# Designing a minibinder for a Hyphomicrobiales cupin

Target, a cupin from Hyphomicrobiales (possibly a single domain): MTSRLAVVELAGEIGALEGHVLRMSKTTIEAGGSYAPHSHAGRPEVIYVLEGIFTDRRGGTETNYGPGEVISMTDGVTHSIANETDEPVTYISVTVRRP

Starting minibinder: QIRRIRMKKETLEKLKSILKNSKSLSRDELGSRVQEVLGADPDLAPDDEIASDWYNFLSNKKKSKAELVEFLAEIVAFAEAQ

Predicted structure:
Amino acid sequence: MTSRLAVVELAGEIGALEGHVLRMSKTTIEAGGSYAPHSHAGRPEVIYVLEGIFTDRRGGTETNYGPGEVISMTDGVTHSIANETDEPVTYISVTVRRP
Amino acid sequence: QIRRIRMKKETLEKLKSILKNSKSLSRDELGSRVQEVLGADPDLAPDDEIASDWYNFLSNKKKSKAELVEFLAEIVAFAEAQ
């Protein structure tokens, strides 16, 4: 489940980012949930974990992130994410993306 | 309803193709292919309210193949109504 928390239109702020927004969201992945491999080309993202354990898989490497920890995704990143625990994971996401 | 999702035309066509050929796929193959198609579309990232719900449903291994086929048909119908 994802809830949009804030949006900034970028066209009037940075001309090169016309057609993009700065968007903050809150996402909960239920126990055992996952998001299949996906690309961050043109969609940089930073994540702050609020609760639970966030599992990131990229390039054959698995890393777990707990509350207060941060993850960054830049151009060239393709990763999957999962909650392999029996409790929810909740995180804040901030992205620049098309709306 | 004012909820909207941005989806590339090629993404929608790939989802339709999976739906059309779903009889030949196992439950796990169907779920995996749909999620791969969604993941390739930058507009369908997990920070989207609608797409995140789709990922959550499709990753639930307790869903039967019939439930996944019906859900895929609902995704396609929703996207075509945009």

All structures and outcomes here are computational predictions, evaluated where the two proteins meet, and none is a measurement.

## Loop position 47 and helix 4

Q: What does the mutation D47E do to the starting design?

A: It gives a poorer predicted binder, so the starting design remains the incumbent, the one each variant must beat. The binder's D47 sits in a loop, forms salt bridges with the target's R23, R43 and R97, and hydrogen-bonds to its T95. With E47, the binder cannot be placed reliably. Glutamate keeps the negative charge but is one methylene longer, which suggests that this arginine cluster needs the carboxylate at a particular distance from the binder's backbone.

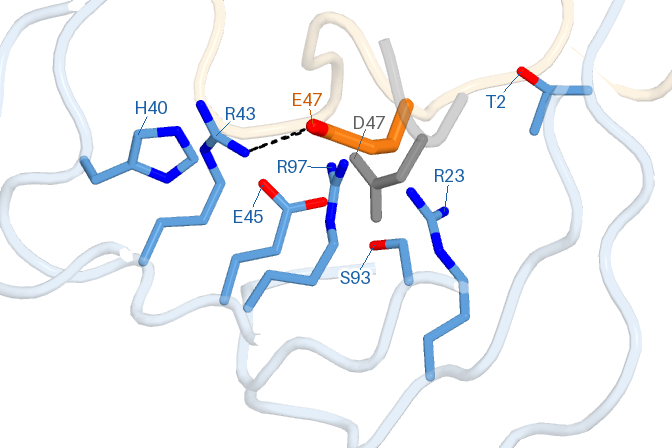
D47E near target residues R23, R43 and R97, with the old side chain in gray, the new one in orange and the target's residues in blue. In every panel, a dashed line is a polar contact in that particular model; the text goes by what most predictions agree on, which may be fewer bonds.

Q: How does A66E, in helix 4, compare?

A: This variant is neither a better nor a poorer predicted binder, and the incumbent stays. Neither alanine nor glutamate makes a lasting contact with the target from here, so the added charge presumably has nothing to act on.

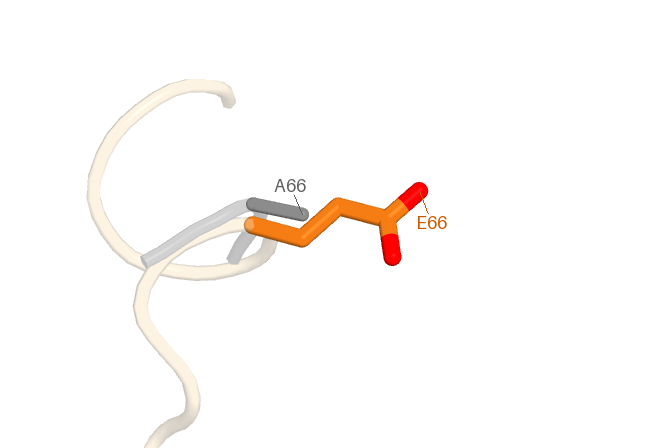
A66E, with no target residue near enough to be shown.

## Helices 2 and 3

Q: What follows from N56H, in helix 3?

A: The result is a better predicted binder, which becomes the incumbent. The binder's N56 only brushes the target's M1, T28 and Y35, and H56 is just as lightly in touch with its E30 and Y35. Elsewhere, the binder's Y55 comes to rest against the target's H38, while D47 loses its hydrogen bond to the target's T95. Histidine can donate a hydrogen bond to a carboxylate and may suit the neighborhood of E30, but contacts this faint do not settle why it helps.

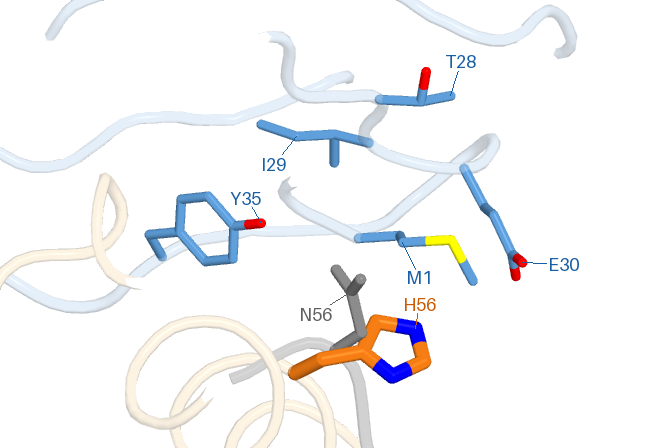
N56H among target residues M1, T28, E30 and Y35.

Q: How do L38F and Y55Q fare together?

A: The pair makes a better predicted binder, and both mutations join N56H in the incumbent. Position 38, in helix 2, has no persistent target contact as either leucine or phenylalanine. In helix 3, Y55 lies against the target's Y35, A36 and H38, whereas Q55 keeps the Y35 contact and hydrogen-bonds to the target's E30. Glutamine's flexible side chain can offer an amide to a carboxylate while resting on a ring.

Other contacts shift too. The binder's Q35 trades its packing against the target's A36 for hydrogen bonds to the backbone of S34 and A36, and the binder's P46 reaches the target's I81. The binder's G39 loses a backbone hydrogen bond with the target's S39, and its P42 leaves the target's A41. Since the mutations arrive together, neither can take the credit alone.

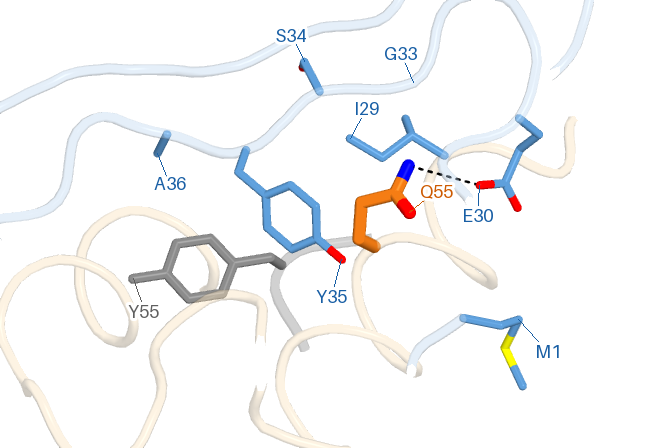
Y55Q beside target residues E30, Y35 and A36.

Q: What happens with G39T, in helix 2?

A: The variant is a far poorer predicted binder and is discarded. The binder's G39 skims the target loop formed by P37, H38 and S39, and threonine leaves the complex without a dependable model. Glycine has no side chain and tolerates unusual backbone angles, so a branched residue may crowd that loop or strain the helix.

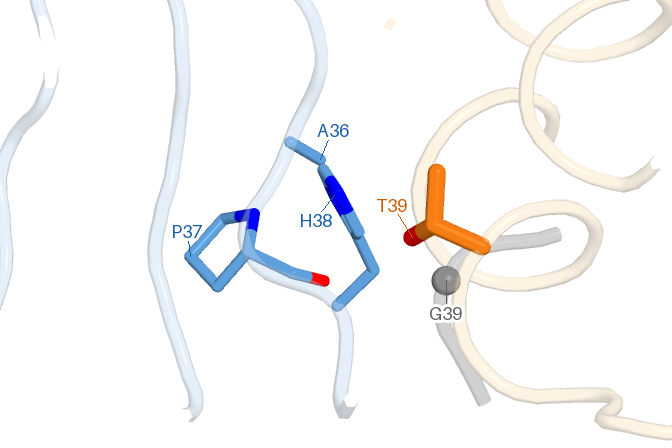
G39T next to target residues A36, P37 and H38, with the variant overlaid on the earlier design's pose.

Q: What is the effect of S59R, in helix 3?

A: A much poorer predicted binder results, and S59 is kept. The serine sits against the target's E30, but with arginine no trustworthy arrangement emerges. A positive charge beside a glutamate looks attractive, yet a salt bridge also needs room and suitable geometry. Arginine may simply be too large for this spot.

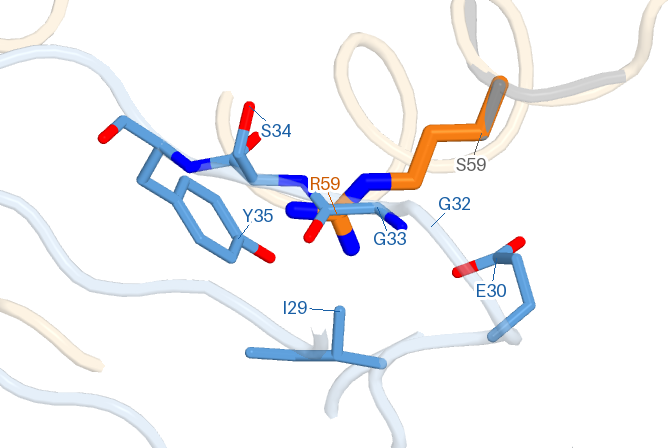
S59R near target residues E30, G32 and G33, superimposed on the earlier design's pose.

## The loops and the start of helix 3

Q: Where does R6Y leave the design?

A: It is about as good a predicted binder as the incumbent, which is retained. The binder's R6, in a loop, hydrogen-bonds to the backbone of the target's P99 and lies against its R98, bringing like charges close. Y6 gives up these contacts and leans on P99 instead. Relief from repulsion and the new ring contact may roughly offset what is lost.

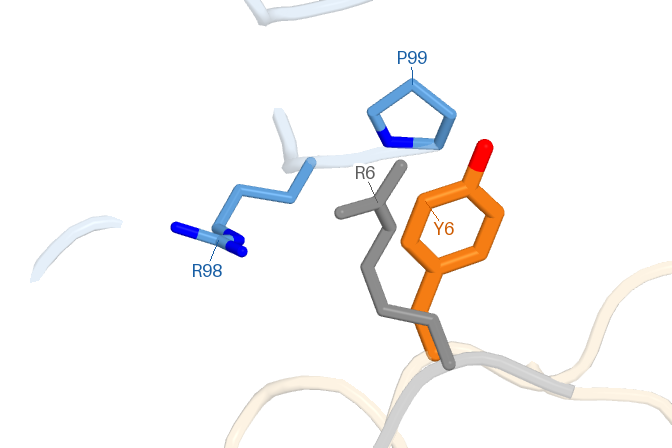
R6Y alongside target residues R98 and P99.

Q: What comes of the loop mutation P42L?

A: P42L yields a far poorer predicted binder and is dropped. The binder's P42 only grazes the target's R43 and R97, yet with leucine the binding position becomes uncertain. Such slight contacts do not explain the loss. Proline restricts the backbone, so it may help shape the loop that presents D47 to the target's arginines.

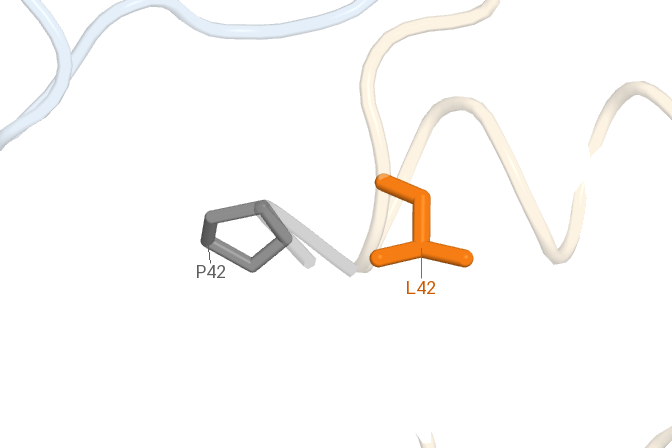
P42L placed on the earlier design's pose, with no target residue close enough to draw.

Q: What do L44F and E49P do in combination?

A: Together they make a poorer predicted binder, and neither is carried forward. The binder's loop residue L44 has no consistent target contact, and F44 just reaches the target's R97. In helix 3, E49 lightly touches the target's T2 and R4, while P49 brushes only R4.

Farther off, the binder's R6 moves away from the target's R98 and loses its hydrogen bond to the P99 backbone, and the binder's Q35 loses its bond to the target's A36 backbone. These changes hint at a shift in how the binder sits, though either mutation could be responsible.

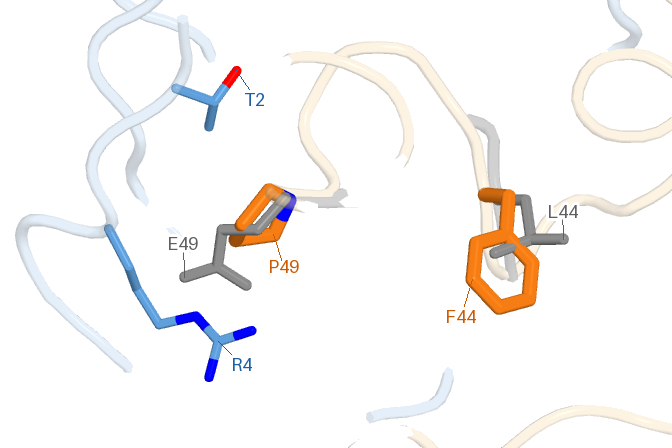
E49P and L44F, shown with target residues T2 and R4.

## Around the target's S34 and Y35

Q: How does the design respond to Q35K with Q55Y?

A: It becomes a much poorer predicted binder, so both glutamines stay. In the incumbent, Q35 hydrogen-bonds to the target's backbone at S34 and A36, and Q55 bonds to the target's E30 while resting on its Y35. The variant has no credible placement. Lysine cannot reproduce an amide's paired donor and acceptor, and tyrosine is bulkier than glutamine. However, Y55 was compatible with a modelled complex earlier, when L38 and Q35 were present, and this variant does not separate the two effects.

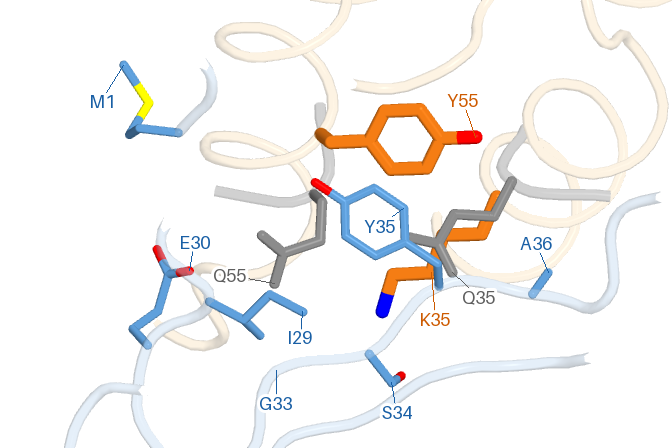
Q55Y and Q35K, laid over the earlier design's pose, near target residues E30, S34, Y35 and A36.

Q: What about Q35H with P46W?

A: This pair is a far poorer predicted binder than the incumbent and is set aside. Besides Q35, with its hydrogen bonds to the target's backbone, it replaces the loop residue P46. That proline nestles against the target's Y35, H38 and I81, and its backbone hydrogen-bonds to the target's T2. No reliable complex is predicted for the variant. Tryptophan could overfill the proline's niche or loosen the loop, but histidine may contribute as well.

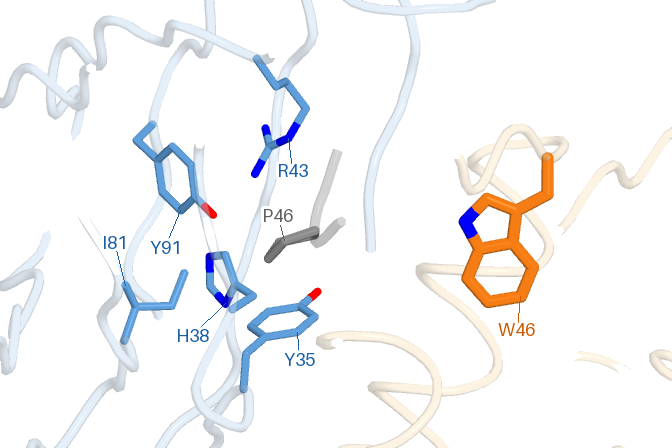
P46W among target residues Y35, H38 and I81, with the variant set onto the earlier design's pose.

Q: What does A51V, in helix 3, change?

A: Valine makes the design a better predicted binder, and this variant is the new incumbent. A51 hardly reaches the target's Y35, whereas V51 sits against it. The added methyl groups plausibly fill a small gap beside the aromatic ring.

The binder's loop also adjusts, with D48 gaining salt bridges to the target's R23 and R97. Hydrogen bonds involving backbone atoms are lost between binder Q35 and target A36, binder D43 and target R97, and binder P46 and target T2. The new packing and charge pairing appear to outweigh those losses.

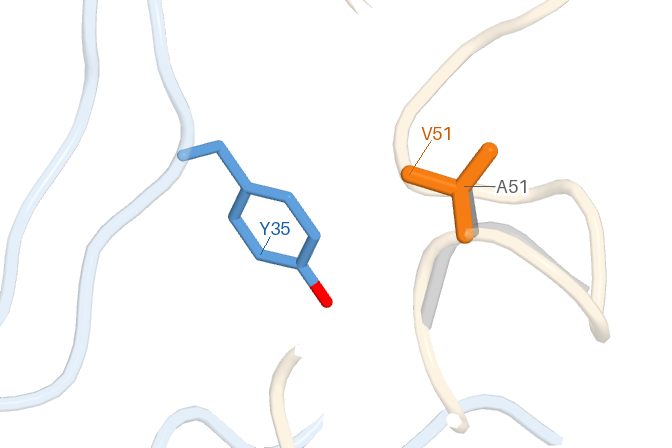
A51V beside the target's Y35.

Q: How does Q35L, in helix 2, fare on its own?

A: As a predicted binder it is roughly level with the incumbent, so Q35 remains. Leucine loses the hydrogen bond to the target's S34 backbone and makes only glancing contact with its S34, Y35 and A36. Meanwhile, the binder's E36 settles against the target's A36, and P46 regains its backbone bond to the target's T2. The glutamine's hydrogen bond therefore seems replaceable in this design, perhaps because other contacts compensate.

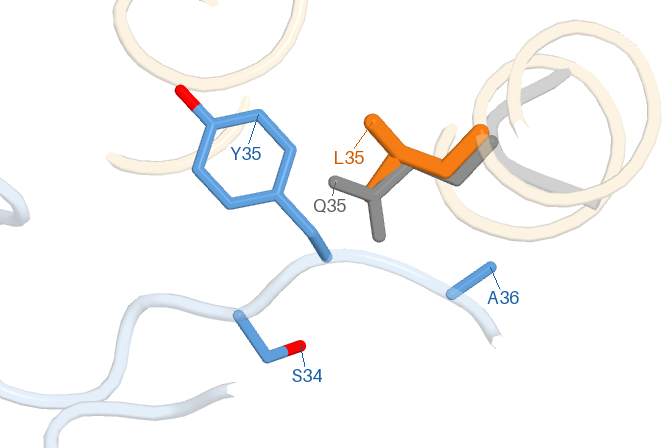
Q35L next to target residues S34, Y35 and A36.

Q: What results from Q35P with D43R?

A: The outcome is a much poorer predicted binder, and the incumbent is unchanged. Q35 bonds to the target's S34 backbone, and the binder's loop residue D43 lies at the edge of the target's R97. With both replaced, the model finds no convincing docking position. Leucine's tolerance at position 35 suggests that the lost hydrogen bond is not the whole cause. Proline may disrupt helix 2, and arginine may be repelled by the target's arginines, but neither is tested alone.

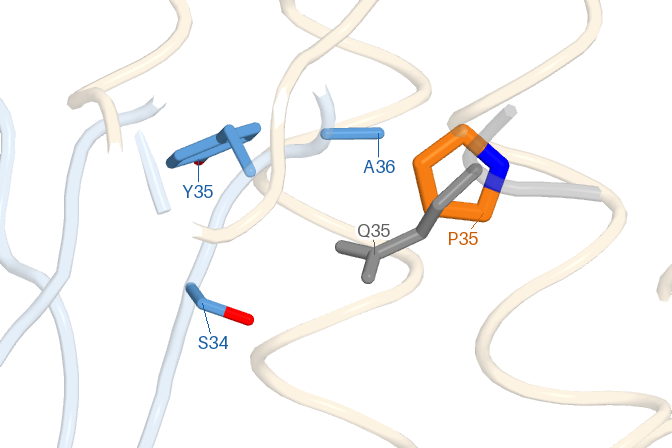
Q35P near target residues S34, Y35 and A36, overlaid on the earlier design's pose.

## Along helix 3

Q: How does S59L compare with the incumbent?

A: It is a poorer predicted binder and is not adopted. Leucine keeps the serine's contact with the target's E30 and extends to its G32 and G33, while the binder's D43 regains a backbone hydrogen bond to the target's R97. The added contacts do not account for the decline. Taken with S59R, the result suggests that this position prefers a small side chain to a large one, whether charged or hydrophobic.

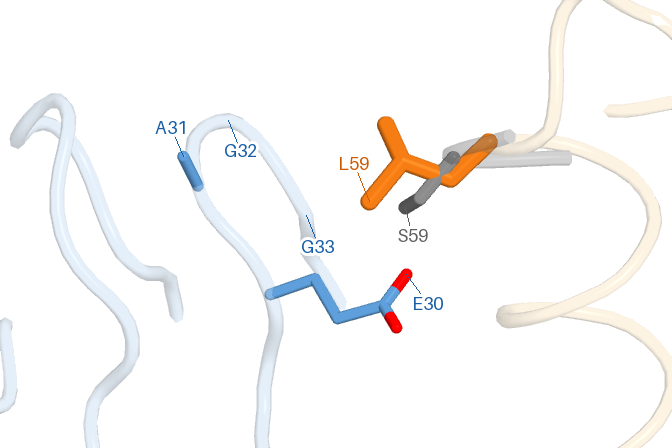
S59L with target residues E30, G32 and G33.

Q: What do S52A and Q55L do together?

A: They produce a far poorer predicted binder, so S52 and Q55 are retained. A52 still lies against the target's M1 and T2 but lacks the serine's hydrogen bond to the T2 backbone. L55 rests on the target's Y35, as Q55 does in the incumbent.

The binder's Q35 and F38 gain contact with the target's Y35, and D43 recovers its backbone bond to the target's R97, while P46 loses contact with the target's H38. Removing the serine hydroxyl is a plausible cause, but the loss of the glutamine amide cannot be excluded.

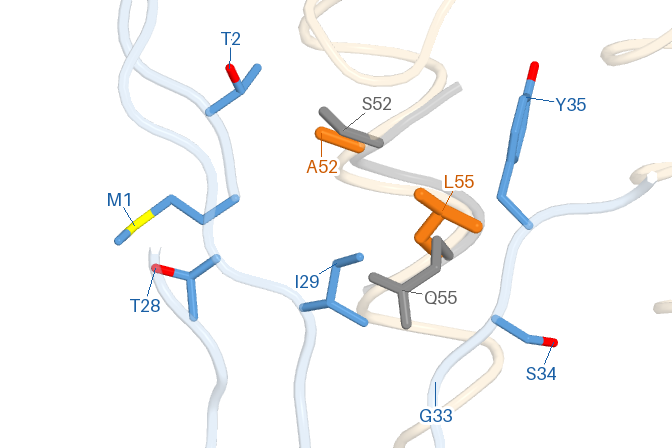
Q55L and S52A around target residues M1, T2 and Y35.

## The interface as a whole

The best design overall carries L38F, A51V, Y55Q and N56H. It is a far better predicted binder than the starting design, and its interface is modelled with confidence.

Final sequence: QIRRIRMKKETLEKLKSILKNSKSLSRDELGSRVQEVFGADPDLAPDDEIVSDWQHFLSNKKKSKAELVEFLAEIVAFAEAQ

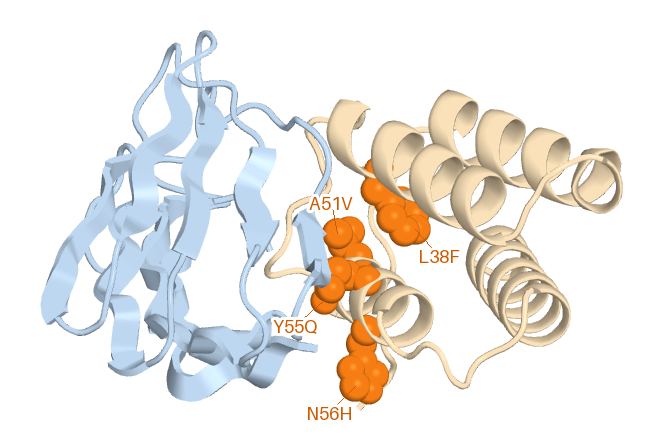
The final complex, with the target in pale blue, the binder in pale orange and the side chains that differ from the start as orange spheres.

The predictions favor an acidic binder loop facing the target's arginines, with D47 and D48 forming salt bridges to R23 and R97. Position 47 does better with aspartate than glutamate. Around the target's Y35, they favor modestly sized side chains that fit against the ring: the binder's P46, V51 and Q55, the last introduced together with F38.

Polar residues complete the modelled interface. The binder's S52 hydrogen-bonds to the target's T2 backbone, H56 bonds to the target's E30 in the final model, and the small S59 rests on that same glutamate. The binder's R6 and Q35 also bond to the target's backbone, but tolerate tyrosine and leucine respectively.

The predictions disfavor threonine in place of the binder's G39, leucine in place of P42, and large side chains at position 59. Changes to P46, S52 and Q55, and a positive charge at position 43, also warrant caution, although the evidence against them comes only from paired mutations.